# Nanobody design against TusD

The target is the sulfurtransferase complex subunit TusD from Buchnera aphidicola.

Target sequence: MKFTIIVSSGIEKQGLISAYLFSYHLLKLKHKLIGVFFYSEGVLNSNSMILKKEKKLDVICKWEFLSNKFHFPLHICSNAGLRKGILSNVDAGILGFQEGNLRNSFQYSGLSEWFALVSKCDRMIHF

Starting nanobody, numbered sequentially along the chain: QVQLQESGGGLVQAGGSLRLSCAASGRTFSIKTMGWFRQAPGKEREFVAAVIRSSGSTYYADSVKGRFTISRDNAKNTVFLQMNSLKPEDTAVYYCAGALTRGYVDDPDYYLYWGKGTQVTVSS

Every structure and binding outcome described here comes from computation, and none has been measured.

## 1. L100F, T101G and L112M

This candidate makes the replacements L100F, T101G and L112M in the binder's CDR3 loop. It is expected to be a stronger binder than the starting design.

The binder's Leu100 packs against the target's His75 and Glu113. Phe100 keeps that packing and also reaches Pro73, Ala116 and Leu117, so its broad ring spans a strand, a loop and a helix of the target. Gly101 gives up the hydrogen bond from Thr101 to the backbone of the target's His71 and only grazes Pro73. Met112 stays against the target's Leu117 and Lys120, as Leu112 does, but trades Ala116 for Ile34.

Wider hydrophobic packing plausibly outweighs the lost hydrogen bond, although this candidate cannot apportion the credit. All three replacements are carried forward.

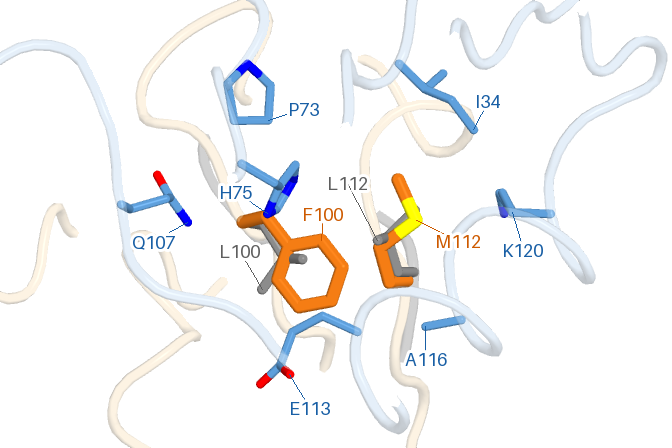
L100F and L112M near the target's Ile34, Pro73, His75, Glu113, Ala116 and Lys120, with old side chains in gray, new ones in orange and target residues in blue. These views use one predicted model apiece and draw its polar contacts as dashes; only those that persist from model to model count as bonds in the text.

## 2. F100L

F100L returns this CDR3 position to leucine, and predicted affinity is far lower than for the best design so far.

The binder's Phe100 lies against the target's Pro73, His75, Glu113, Ala116 and Leu117. With leucine, the model finds no reliable way to place the binder. Leucine is also hydrophobic, but it is smaller and lacks a flat face, so it probably covers this patch less well. The starting design does dock with Leu100, so the result shows that the ring matters in the company of Gly101 and Met112. Phe100 stays.

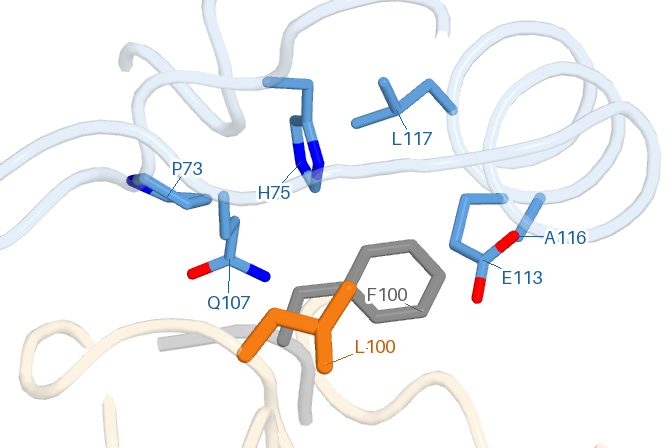
F100L among the target's Pro73, His75, Gln107, Glu113, Ala116 and Leu117.

## 3. F29Y, P108L and Y110Q

F29Y in CDR1 is combined with P108L and Y110Q in CDR3. Together they are predicted to diminish binding sharply.

In the best design so far, Phe29 only brushes the target's Tyr108 and Glu113. The backbone of Pro108 hydrogen-bonds to the target's Lys120, and Tyr110 rests on the target's Lys32 and Ile34. The candidate has no dependable bound structure. Losing proline may loosen the loop, and glutamine offers less nonpolar surface than tyrosine, but the effects cannot be separated. None of the replacements is kept.

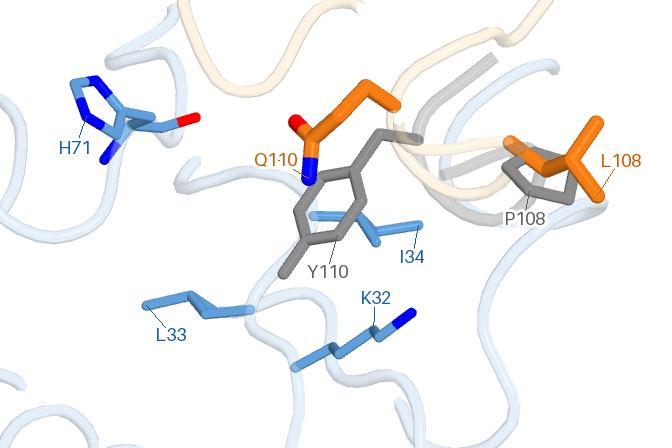
Y110Q and P108L, shown with the target's Lys32, Leu33, Ile34 and His71.

## 4. F100Y

With F100Y alone, the candidate is expected to be a much weaker binder.

Tyrosine adds only a hydroxyl to the CDR3 ring that packs on the target's Pro73, His75, Glu113, Ala116 and Leu117, yet the complex can no longer be modelled with confidence. The site may lack room for the hydroxyl, or may bury it without a hydrogen-bonding partner. Aromatic character by itself appears insufficient, and Phe100 is retained.

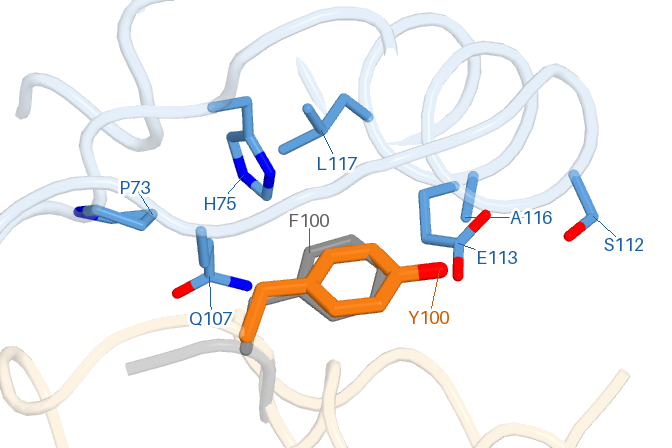
F100Y beside the target's Pro73, His75, Ser112, Glu113, Ala116 and Leu117.

## 5. F100Q

The replacement F100Q puts a polar amide at the same position. Predicted affinity decreases steeply.

No trustworthy binding mode takes the place of the one built around Phe100. Glutamine is flexible and costly to remove from water, which likely makes it a poor partner for the target's Pro73, Ala116 and Leu117. Taken with leucine and tyrosine, this suggests a site that prefers a large, flat, wholly nonpolar side chain. The best design so far is unchanged.

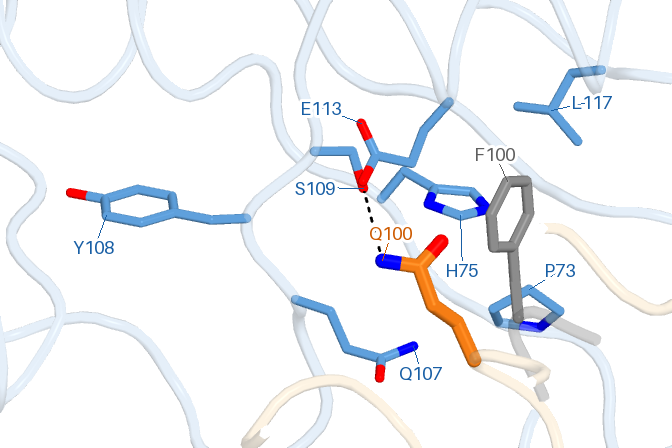
F100Q with the target's Pro73, His75, Gln107, Tyr108, Glu113 and Leu117.

## 6. R27Y, G103N and D109R

This candidate carries R27Y in CDR1 with G103N and D109R in CDR3, and its predicted affinity is much lower.

Before the change, the binder's Arg27 packs and forms a salt bridge with the target's Glu113. Its Asp109 does the same with the target's Lys2 and Lys32, while Gly103 makes only glancing contact with His71. Afterwards, the binder's placement is uncertain. Tyrosine cannot make a salt bridge, and arginine at 109 would bring positive charge up to the lysines. Either could explain the result, as could losing glycine's flexibility. The set is discarded.

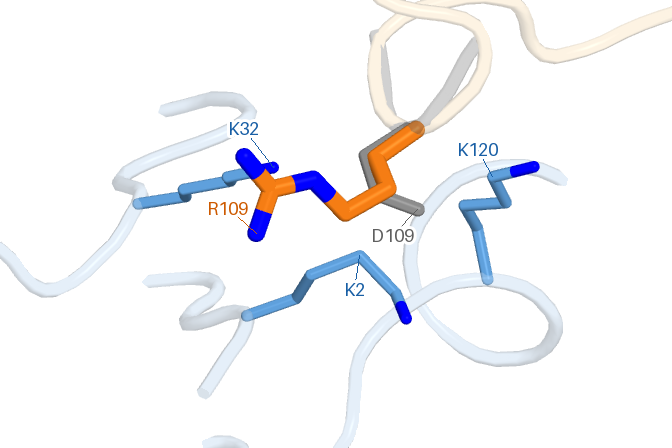
D109R near the target's Lys2, Lys32 and Lys120, with the candidate laid onto the earlier design's pose.

## 7. F100L, G101T and M112D

F100L and G101T restore starting residues in CDR3, while M112D introduces an acid. The combination is predicted to diminish binding greatly.

The candidate yields no convincing complex, so there is no sign that Thr101 recovers its hydrogen bond to the target's His71. F100L is already enough to cause a predicted loss of this size. Aspartate also looks ill suited to replace Met112 against the target's hydrophobic Ile34 and Leu117, even with Lys120 nearby, but its own cost is unknown. Phe100, Gly101 and Met112 remain.

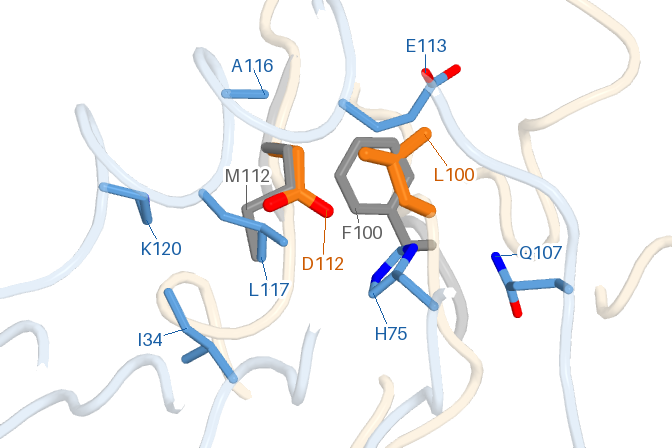
F100L and M112D near the target's Ile34, His75, Glu113, Ala116, Leu117 and Lys120, with the candidate superposed on the earlier design's pose.

## 8. F100D, D107R and Y110R

Three CDR3 replacements come together here: F100D, D107R and Y110R. The result is expected to be a far weaker binder.

The model cannot settle on a bound arrangement, and each replacement offers a possible cause. Asp100 would put negative charge on a largely nonpolar patch beside the target's Glu113. Arg107 reverses the charge of the binder's Asp107, which forms a salt bridge with the target's Lys32. Arg110 would add more positive charge where Tyr110 packs on that lysine and Ile34. None is carried forward.

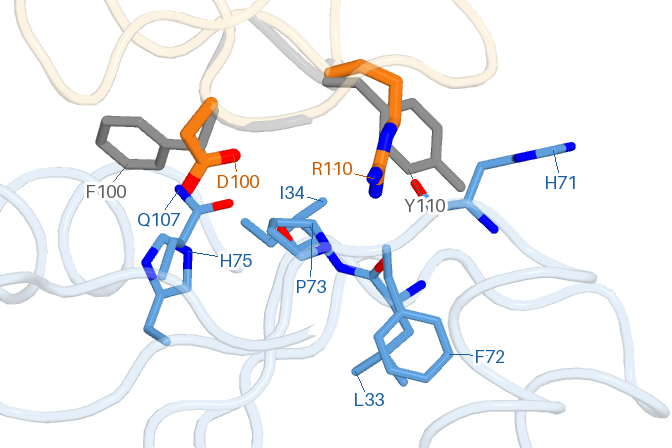
F100D and Y110R with the target's Leu33, Ile34, His71, Phe72, Pro73 and His75, after overlaying the candidate on the earlier design's pose.

## 9. Y104M

Y104M, a single replacement in CDR3, is predicted to boost binding.

The binder's Tyr104 packs on the target's Phe70 and His71, where a helix gives way to a loop. Met104 touches only His71, so added contact does not explain the gain. One possibility is that a slimmer side chain lets the rest of CDR3 settle more comfortably. The candidate becomes the best design so far.

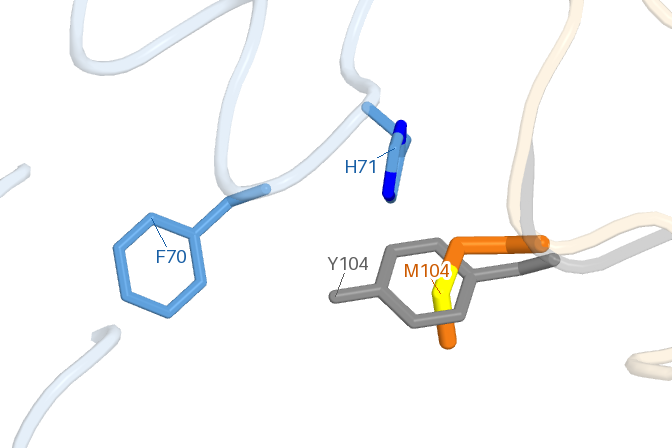
Y104M next to the target's Phe70 and His71.

## 10. M112L

When M112L restores the starting leucine in CDR3, predicted affinity decreases by a wide margin.

In the best design so far, Met112 packs on the target's Ile34, Ala116, Leu117 and Lys120. Leu112 keeps the helix contacts but misses Ile34. Elsewhere, the binder's Arg27 stops packing on Glu113, and the backbone of Pro108 loses its hydrogen bond to Lys120. The binder's own Lys32, in CDR1, gains packing against the target's Gln107.

These scattered changes suggest that the binder shifts. Methionine's longer, unbranched chain may hold it in place by bridging the helix and Ile34. Met112 is kept.

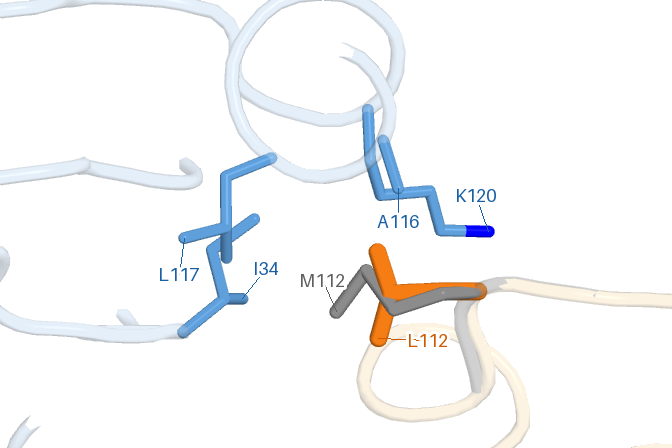
M112L against the target's Ile34, Ala116, Leu117 and Lys120.

## 11. D109L

The candidate with D109L in CDR3 has a much lower predicted affinity.

The binder's Asp109 packs against the target's Lys2 and Lys32 and forms salt bridges with them. With Leu109, no credible docked structure emerges. Leucine is similar in shape to aspartate but uncharged, so this single replacement points to the negative charge as the important feature. That reading also fits the earlier candidate containing D109R. Asp109 stays.

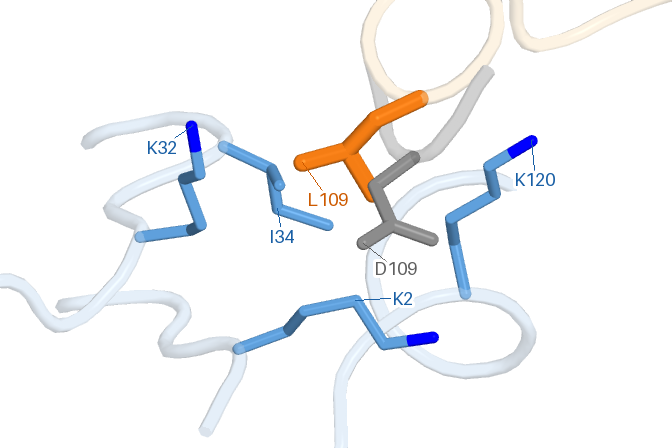
D109L near the target's Lys2, Lys32, Ile34 and Lys120.

## 12. S30V, M104N and V105T

S30V in CDR1 joins M104N and V105T in CDR3, and predicted affinity increases.

The binder's Ser30 packs on the target's Glu113 and hydrogen-bonds to it, whereas Val30 keeps only the packing. At 104, methionine's packing on His71 gives way to hydrogen bonding between asparagine and the backbone of the target's Phe70 and His71. A small amide is well suited to the backbone groups often exposed at the end of a helix. Neither Val105 nor Thr105 has a consistent contact with the target.

Asn104 offers the most visible explanation, but its contribution is not isolated. All three replacements enter the best design so far.

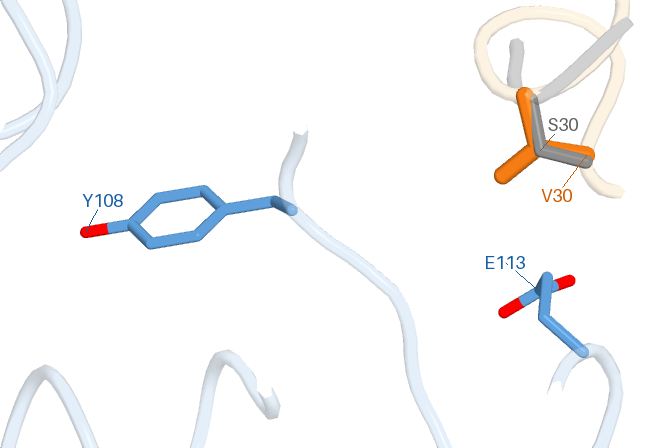
S30V beside the target's Tyr108 and Glu113.

## 13. N104Y

N104Y brings back the starting tyrosine in CDR3 and is predicted to diminish binding substantially.

Tyr104 packs on the target's Phe70 and His71 in place of the hydrogen bonding that Asn104 makes to their backbone. Farther along the loop, the binder's Met112 loses its packing on Ala116 and Leu117. Both methionine and asparagine have now outperformed tyrosine here, so hydrogen bonding is unlikely to be the whole story. The bulky ring may also disturb the way CDR3 sits. Asn104 is retained.

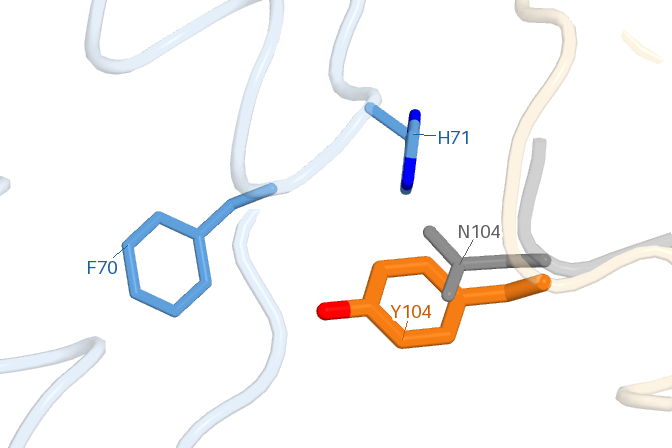
N104Y at the target's Phe70 and His71.

## 14. F29V, R102K and Y111K

This candidate pairs F29V in CDR1 with R102K and Y111K in CDR3. It is expected to be a much weaker binder.

The binder's Phe29 and Arg102 have only marginal contact with the target's Tyr108 and Gln107, respectively, and Tyr111 hydrogen-bonds to Lys120 through its backbone. Even so, the candidate cannot be docked with any certainty, which these contacts do little to explain. The aromatic residues may support the binder's own loops, or Lys111 may be repelled by the target's Lys120. The replacements are dropped.

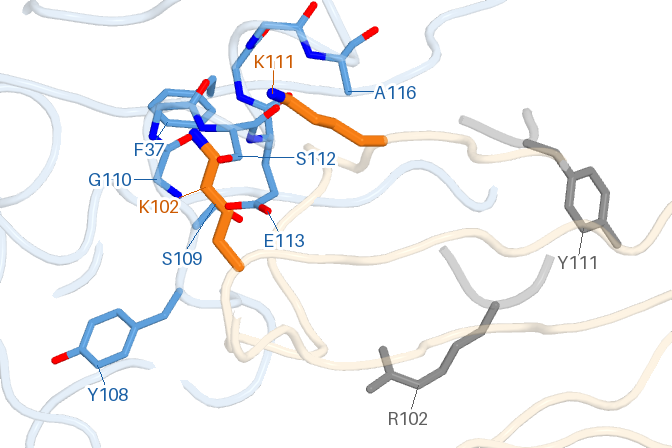
Y111K and R102K with the target's Phe37 and the stretch from Tyr108 to Ala116, the candidate being placed on the earlier design's pose.

## 15. R27E, G103V and Y110L

With R27E in CDR1 and G103V and Y110L in CDR3, predicted affinity is far lower.

The binder's Arg27 forms a salt bridge with the target's Glu113, while Glu27 hydrogen-bonds to Ser112 instead. Val103 packs on the target's His71, which Gly103 hardly reaches. Leu110 keeps the contact that Tyr110 has with Ile34, but leaves the target's Lys32 for His71 and Phe72.

Elsewhere, the binder's Phe100 loses Pro73 and Leu117, and Asn104 loses its hydrogen bond to the backbone of Phe70. The new contacts seem to come at the expense of more valuable ones, though no single replacement can be blamed. None is kept.

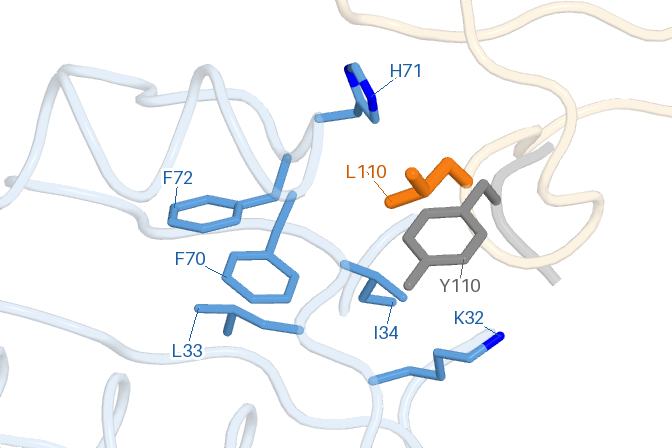
Y110L among the target's Lys32, Leu33, Ile34, Phe70, His71 and Phe72.

## The best design overall

Candidate 12 is the best design. It differs from the start by S30V, L100F, T101G, Y104N, V105T and L112M. Its predicted affinity is far higher than the starting design's, and its interface is modelled with confidence.

Final sequence: QVQLQESGGGLVQAGGSLRLSCAASGRTFVIKTMGWFRQAPGKEREFVAAVIRSSGSTYYADSVKGRFTISRDNAKNTVFLQMNSLKPEDTAVYYCAGAFGRGNTDDPDYYMYWGKGTQVTVSS

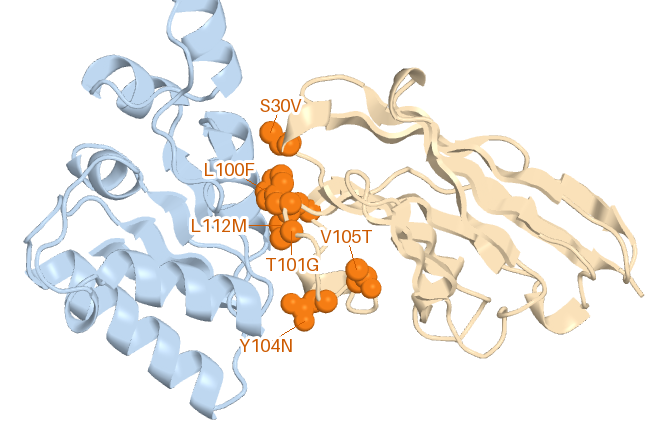
The whole final complex, with the target in pale blue, the binder in pale orange and the side chains that differ from the start as orange spheres.

## What this target wants from a binder

The predictions favor an interface carried mainly by CDR3, with hydrophobic packing at its center. Position 100 prefers phenylalanine, which covers the target's Pro73, His75, Glu113, Ala116 and Leu117 while its backbone hydrogen-bonds to Gln107. Position 112 prefers methionine, which reaches from the helix at Ala116, Leu117 and Lys120 across to Ile34. Position 104 does better with a slimmer side chain than tyrosine, and the best design uses asparagine against the backbone of the target's Phe70 and His71.

Around this center, the predictions favor complementary charges. The clearest case is the binder's Asp109, facing the target's Lys2 and Lys32. Asp107 also pairs with the target's Lys32, and Arg27 with Glu113, while Tyr110 packs on the target's Lys32 and Ile34 and the backbones of Pro108 and Tyr111 hold Lys120. These supporting residues were changed only in groups, so their individual importance is less certain.

The predictions argue against smaller or more polar residues at 100, including tyrosine, and against leucine at 112, tyrosine at 104 and loss of the acid at 109. More tentatively, they discourage positive charge near the target's lysines and new contacts that pull Phe100 or Met112 off their patches.